# A minibinder for [Ribosomal protein bS18]-alanine N-acetyltransferase

A phenylalanine on one strand of the target offers its ring to two helices of a 71-residue minibinder. The target is [Ribosomal protein bS18]-alanine N-acetyltransferase from an Acidobacteriota bacterium, possibly a single domain of it. All structures and binding effects described here are computed predictions, not laboratory measurements.

Target sequence: MKTKADLEISDATADDLDAIHTLEVSCFPAPWRRDFFESELQGDSRLHLVARRDGSVVAYVFAMWFFDEMHVNKIAVAESERRKGIADALMDRCLEFARTNGISTVSLEVRQSNSGAQAFYEHLDFEPTYIRPRYYPDGEAAVVMVRHLPW

Starting binder: QKISYLLVVKDVMLELFQQKKKYGDQLNSKDFLREQLKKWLDEKGIFTKKQIEKLLMAFDLNPETFAEIFQ

Predicted complex (target, then binder):
């Protein structure tokens, strides 16, 4: 079983779109459309990363930022690659980017039912703040989680 | 604690999206979405006009993909 030390993390490019969208469809019941990922890749004030193992995209994160705030819009890890520290490595890169670019808060949404993801983010010092009712297409609420970064 | 601009924008966008049944086909208009979002953000009183324009540009207000923001 490969470790996260064998991962390559780099900026996502248009060449990654098919792989990203394939993972998105496999990971989420209501996946983003491919053209929305394409639009996001063209956006300013963005941080888009892929993690590769042996040349294959196994995870990605799409984030945006505005002034001193960052919001993680999507993060996914291939099911066969979970519990190997990949999401942690991607989030570490987002947090390091935030620190070096004067970003003082990072936020995200997580399904209220997804206690595993909530615990993962709490381990990374995100705290739940409030609930957005009927946030997801199936009607599930989102927990908004925020981490404050020291200066 | 500082007010989060991105979280407020997403809250306003979610509120507008959830009124889709009330507004009907008007929410299929990019111009309508832009004007309503601009109005509601201005009413929050925490954004300058320039900040609102930058936020409106950052969030692609395409009626066909508007729902993707909440996934």
């Amino acid at each position: 079983m490969k470790t996260k030390a064998d991962l390559e993390i780099s900026d996502a490019t248009a060449d990654d779109l098919d792989a990203i969208h394939t993972l998105e469809v496999s990971c989420f019941p209501a996946p983003w459309r491919r053209d929305f990922f394409e639009s996001e890749l063209q956006g300013d004030s963005r941080l888009h990363l892929v993690a590769r193992r042996d040349g294959s995209v196994v995870a990605y994160v799409f984030a945006m930022w505005f002034f001193d705030e960052m919001h993680v819009n999507k993060i996914a890890v291939a099911e066969s690659e979970r519990r190997k520290g990949i999401a942690d490595a991607l989030m570490d890169r987002c947090l390091e980017f935030a620190r070096t670019n004067g970003i003082s808060t990072v936020s995200l949404e997580v399904r209220q039912s997804n206690s595993g993801a909530q615990a993962f983010y709490e381990h990374l010092d995100f705290e739940p703040t409030y609930i957005r009712p009927r946030y997801y297409p199936d009607g599930e609420a989102a927990v908004v989680m925020v981490r404050h970064l020291p200066w | 604690q500082k007010i989060s601009y991105l979280l407020v924008v997403k809250d306003v966008m979610l509120e507008l999206f959830q009124q889709k049944k009330k507004y009907g086909d008007q929410l299929n208009s990019k111009d309508f979405l832009r004007e309503q979002l601009k109005k509601w953000l201005d009413e929050k009183g925490i954004f300058t006009k320039k900040q609102i324009e930058k936020l409106l540009m950052a969030f692609d207000l395409n009626p066909e993909t508007f729902a993707e923001i909440f996934q």

That phenylalanine is target F66, met by binder helices 1 and 3. Each variant is made from the best design so far, called the parent, and all mutations are in the binder.

## Helix 1 and helix 3 at the target strands

Bearing Q1->H, D11->Y and I69->A, the binder is predicted to bind far less strongly than the starting design. In the parent, binder D11 on helix 1 forms a salt bridge with target R132 and a hydrogen bond with target Y130, while binder Q1 and I69 make little or no contact. Losing the carboxylate is a plausible cause, but the variant cannot be placed reliably and no mutation is isolated.

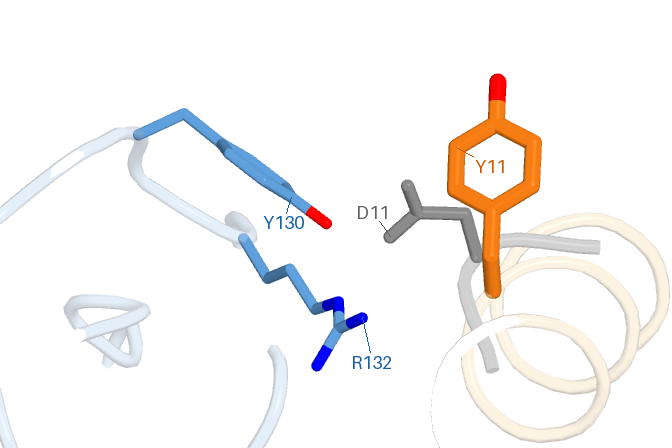
D11->Y beside target Y130 and R132, with the variant overlaid on the parent's pose, the old side chain gray, the new one orange and target residues blue. Throughout, dashed lines are the polar contacts of just the one model drawn; only those that persist from model to model count as bonds in the text.

The variant with L6->T and A58->T is set against the parent, and its predicted binding is inferior. Binder L6 lies against target F66, E69, M70 and H71, whereas binder A58 only grazes target R46. A short, polar threonine probably covers the leucine's patch poorly, though no dependable model of the complex confirms this.

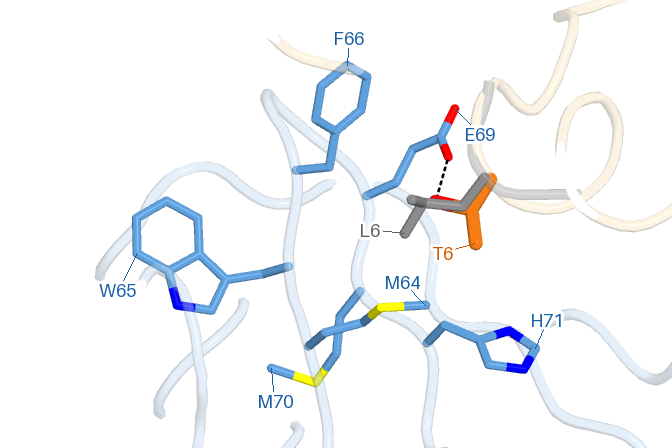
L6->T with target M64, W65, F66, E69, M70 and H71.

When V12->F, L16->M and N62->A are introduced, predicted binding improves greatly. The two helix 1 positions make no lasting target contact before or after, and A62 on helix 3 just brushes target R46 and M64. Binder M57 now rests on target F66 and F67, while binder L55 leaves F66. Helix 3 may therefore sit differently, but no single mutation can be credited. All three are carried forward.

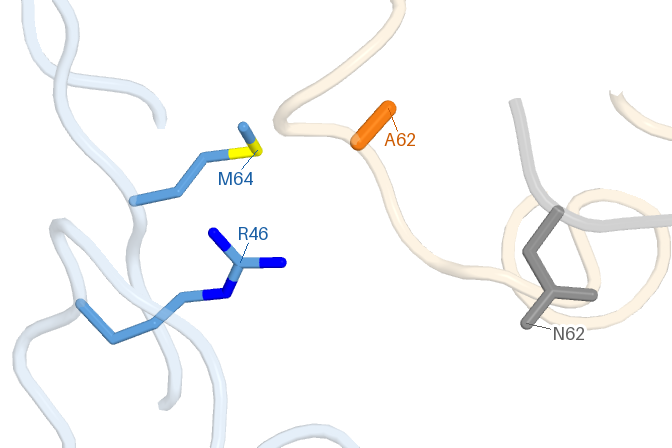
N62->A near target R46 and M64, with the old binder overlaid on the new pose.

Relative to this new parent, L6->Y with K10->R seems to strongly disfavor complex formation in the model. Binder Y6 reaches target H71 and N73 but gives up the leucine's packing on target F66 and E69. Binder R10 keeps the salt bridge to target E109, yet no longer packs against it or target R132. The larger side chains may fit poorly despite adding hydrogen bonds.

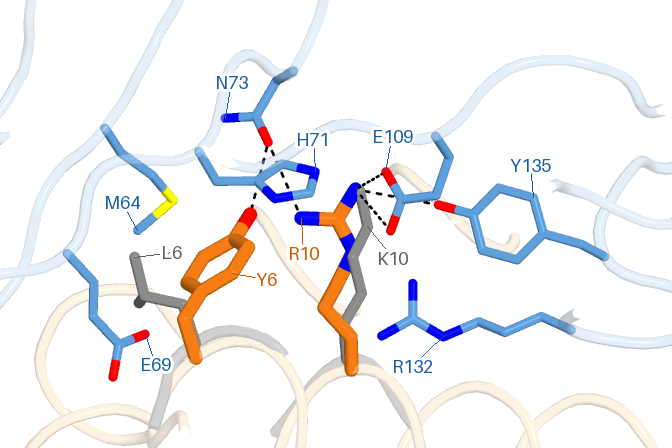
K10->R and L6->Y with target M64, E69, H71, N73, E109, R132 and Y135.

The next variant combines Y5->K, D11->F and M57->V, and its computed binding is far weaker than the parent's. Binder Y5 and M57 both cover target F66 in the parent, and binder D11 pairs with target R132. The variant has no reliable placement, so the cause is uncertain, although an aromatic residue at position 11 again accompanies a large loss.

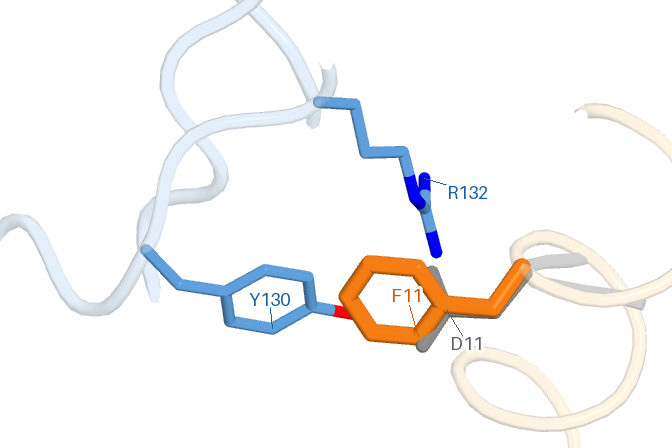
D11->F beside target Y130 and R132, with the variant overlaid on the parent's pose.

## Helix 3 and the surface around target M64 and F66

With K30->H and F66->Y applied to the binder, binding is predicted to be enhanced. Position 30 on helix 2 stays clear of the target. Binder Y66 settles on target M64, where the phenylalanine had no stable contact, and binder A62 now packs there too. Better coverage of this methionine is a likely reason, though the mutations are not tested apart. Both join the parent.

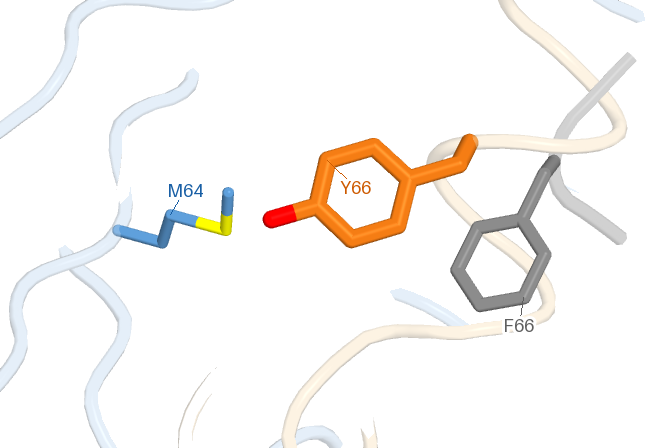
Binder F66->Y next to target M64.

Bearing M57->Q, the binder is expected to bind with about unchanged strength. Glutamine keeps the methionine's contact with target F66 and loses that with F67, suggesting that the second contact is dispensable. The parent retains M57.

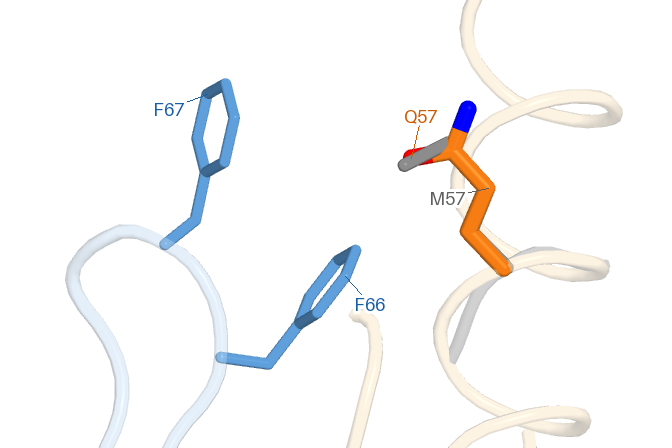
M57->Q with target F66 and F67.

Set against the parent, the variant with L7->A, A58->L and T65->F shows inferior predicted binding. Binder A7 loses the leucine's packing on target S107 and V144. Binder F65 touches more of the target but forfeits a hydrogen bond to target E40. Binder L58 still meets target F66, while binder L6 loses target W65 and F66. Either a gap under helix 1 or crowding under helix 3 could be responsible.

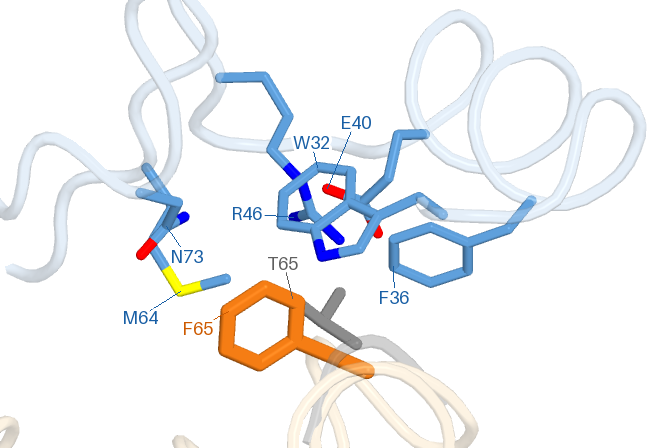
T65->F among target W32, F36, E40, R46, M64 and N73.

When A58->H alone is introduced, modelled binding declines. Histidine adds target M64 to the alanine's contact with target F66, but binder L61 loses its packing on target S45 and its backbone hydrogen bond to R46. The ring may prop this part of helix 3 away from a surface that alanine lets it approach.

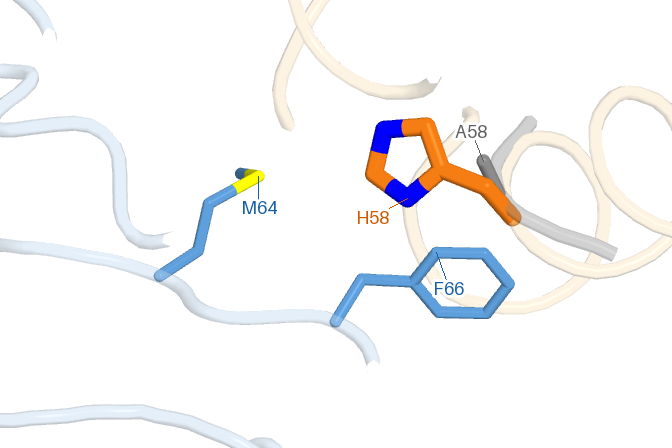
A58->H with target M64 and F66.

Relative to the parent, S4->K with L61->T is predicted to disfavor complex formation. In the binder's opening loop, K4 trades a hydrogen bond with target E69 for packing on target T105 and V146. Binder T61 only skims the surface, where leucine lay on target S45 and F66 and bonded through the backbone to R46. Threonine may be too short, but the lysine could also contribute.

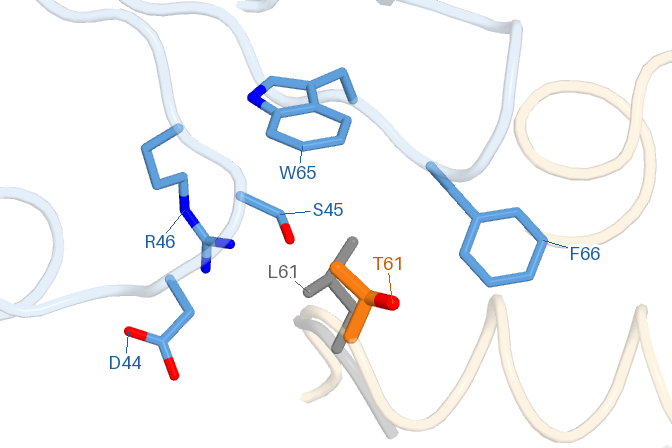
L61->T with target D44, S45, R46, W65 and F66.

For the P63->R variant, computed binding is stronger than the parent's. Neither residue holds a contact with the target, so direct interactions do not explain the gain. Elsewhere, binder K2, L6 and K10 gain contacts with target S104, M64 and H71, respectively, while binder Y5 and E68 lose some. Proline lacks a backbone NH, and replacing it may let helix 3 form more regularly. R63 is carried forward.

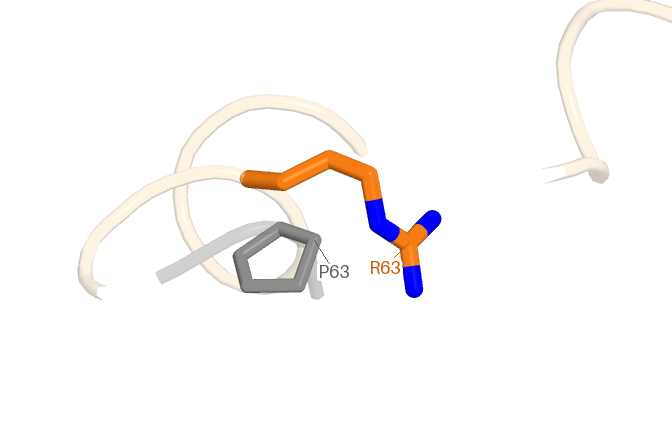
P63->R, with no target residue near enough to be drawn.

## The opening loop and helix 1

With L7->D, K10->E and E68->F applied, binding is predicted to be reduced. Binder D7 and E10 both form salt bridges with target R132. However, D7 abandons target S107 and V144, and E10 places a negative charge beside target E109, the lysine's former partner. Binder F68 stays on target F36 but loses the salt bridge to R33. The new charge pairs apparently do not repay these losses.

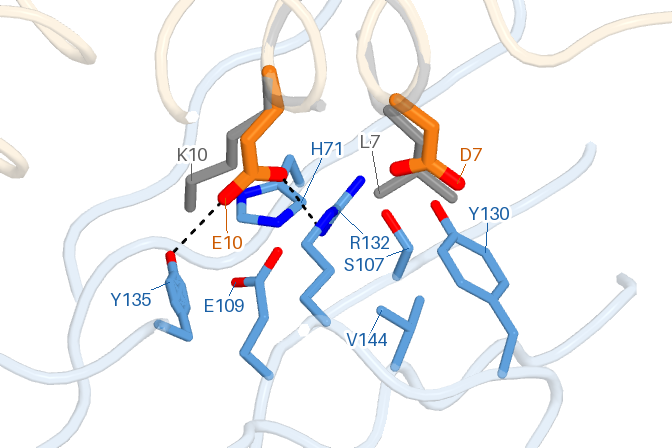
K10->E and L7->D with target H71, S107, E109, Y130, R132, Y135 and V144.

Bearing S4->M and F70->M, the binder has much the same predicted affinity. Binder M4 replaces the serine's hydrogen bond to target E69 with packing on E69 and V146, while binder M70 has only a slight hold on target Y135, where the phenylalanine packed. Both positions may be tolerant, or the effects may cancel. Neither mutation is kept.

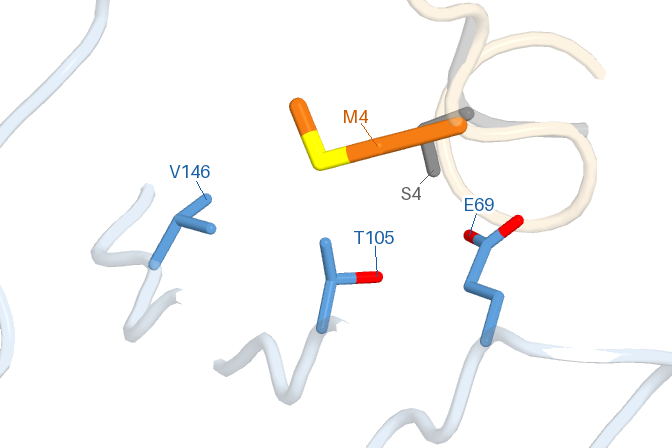
S4->M with target E69, T105 and V146.

The variant with L6->A, K10->R and Q18->M is set against the parent, and its modelled binding is inferior. Binder A6 keeps the backbone hydrogen bond to target E69, but of the leucine's broad packing patch only target F66 remains. Binder R10 again preserves polar contacts with less packing, and binder M18 cannot make glutamine's hydrogen bonds to the backbone of target P133 and R134. Each loss could contribute.

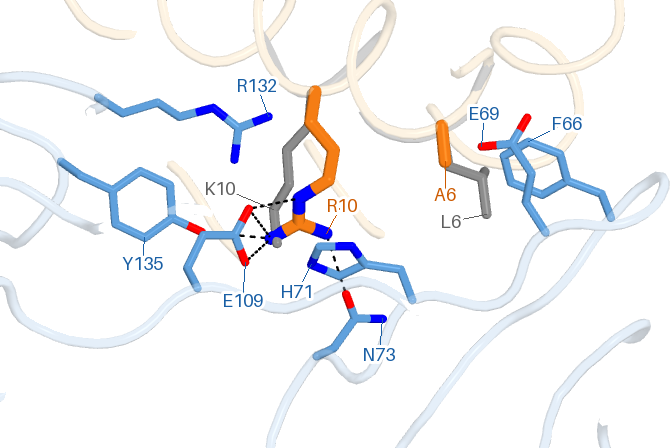
K10->R and L6->A with target F66, E69, H71, N73, E109, R132 and Y135.

When K2->Y is introduced, predicted binding holds steady. The lysine's salt bridge to target D68 and hydrogen bond to S104 give way to a hydrogen bond with target T105 and packing on T105 and H148. The exchange appears roughly even, and the parent keeps K2.

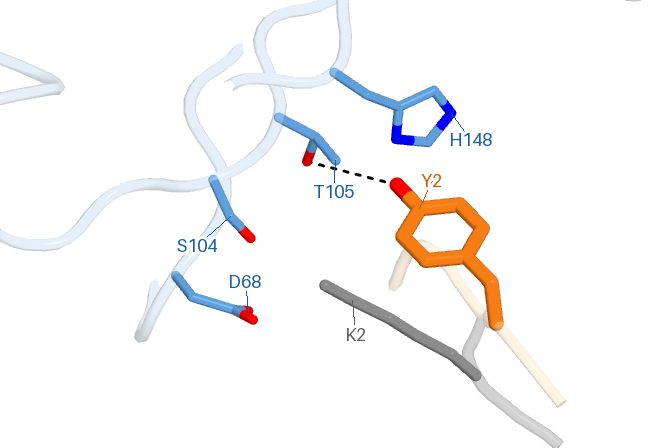
K2->Y with target D68, S104, T105 and H148.

## The target helix and the rim around target F66

Relative to the parent, S4->K with T65->E seems to disfavor complex formation in the model. Binder T65 hydrogen-bonds to target E40 and R46. Glutamate forms a salt bridge with R46 and reaches target W32 and N73, but it also brings a like charge close to E40. That repulsion may outweigh the gains, although binder K4, again lacking the bond to target E69, may share the blame.

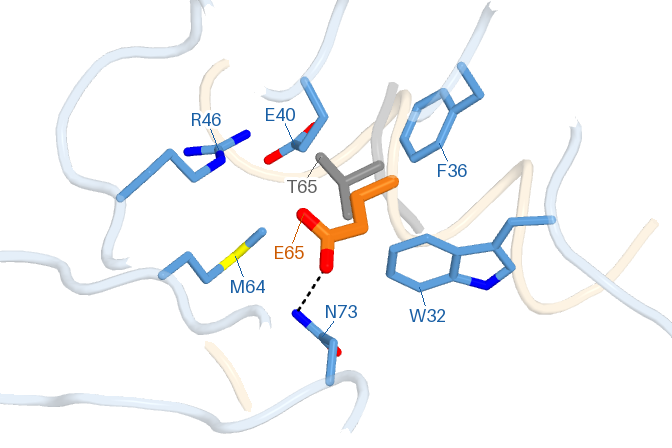
T65->E among target W32, F36, E40, R46, M64 and N73.

The Y5->F variant is assessed next, and its computed binding is on par with the parent's. Both rings lie on target F66, and the backbone hydrogen bond to target E69 persists. The hydroxyl thus appears unnecessary, though Y5 stays in the parent.

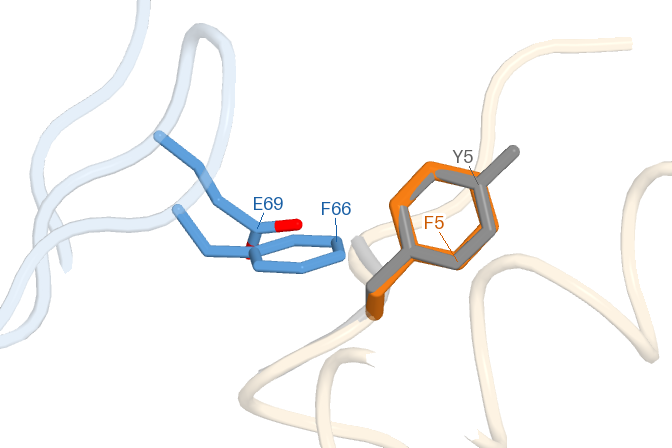
Y5->F with target F66 and E69.

With K54->E applied, binding is expected to be maintained. On helix 3, the glutamate keeps the lysine's contact with target F67 but not F66, and binder S4 loses its hydrogen bond to target E69. Neither residue at position 54 has a charged partner on the target, which may explain why the reversal is tolerated. It is not adopted.

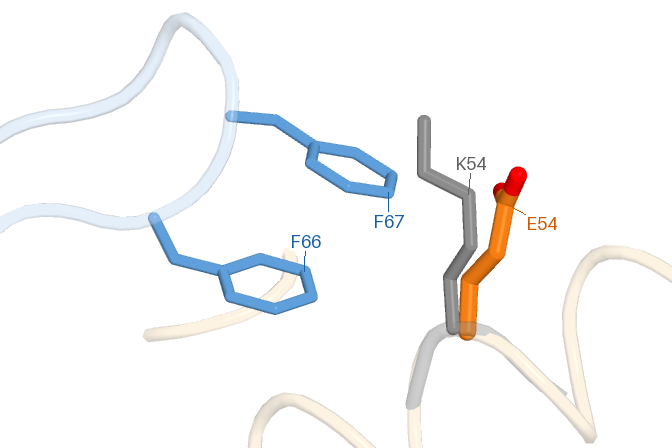
K54->E with target F66 and F67.

Bearing Y5->W and D11->P, the binder is predicted to bind less strongly. Tryptophan preserves the tyrosine's contacts with target F66 and E69. Proline touches target R132 but loses the aspartate's salt bridge and its hydrogen bond to target Y130, and it may distort helix 1. It is the likelier cause, though it is not tested alone.

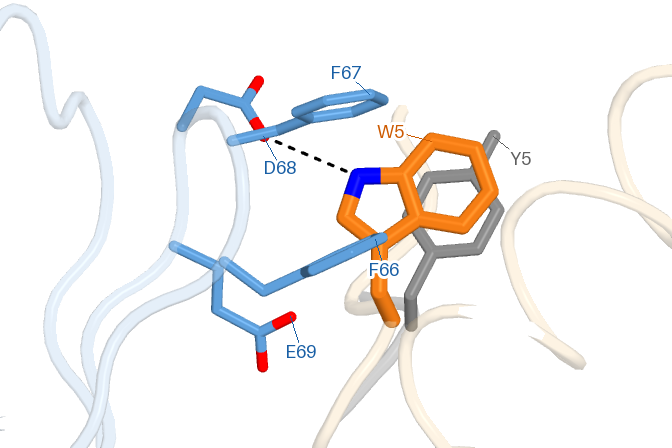
Y5->W with target F66, F67, D68 and E69.

## The whole interface

The best design carries V12->F, L16->M, K30->H, N62->A, P63->R and F66->Y. It is predicted to bind far better than the starting design, with a confidently modelled interface.

Final binder: QKISYLLVVKDFMLEMFQQKKKYGDQLNSHDFLREQLKKWLDEKGIFTKKQIEKLLMAFDLARETYAEIFQ

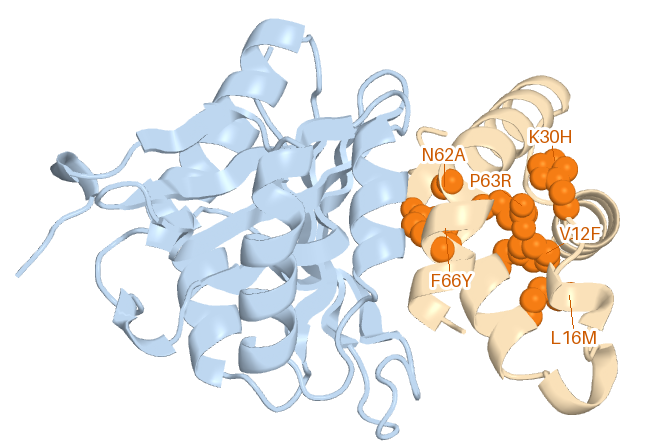
The final complex, with the target pale blue, the binder pale orange and side chains that differ from the start as orange spheres.

On helix 1, the predictions favor an aromatic ring at position 5 against target F66, leucine at 6 across target M64 to F66 and H71, and leucine at 7 on target S107 and V144. Beside these they favor complementary charges, with binder K10 facing target E109 and binder D11 facing target R132 and Y130. Binder L14 and Q18 extend the interface toward the target's P133 to Y135 loop.

On helix 3, they favor a small residue at 58, leucine at 61, alanine at 62 and tyrosine at 66 over target M64, and a neutral hydrogen-bonding threonine at 65 between target E40 and R46. Arginine is preferred to proline at 63 even without target contact. Binder positions 2, 54 and 57 each accept a quite different side chain.

The predictions argue against bulk at binder position 58, shrinking or enlarging L6, shortening L7 or L61, replacing K10 or D11, lysine at 4, and an acidic or aromatic residue at 65. Apart from histidine at 58, these cautions rest on combined mutations and are less certain individually. Overall, the predictions favor keeping helix 1's leucines and charge pairs intact while helix 3 lies close against target M64 and F66.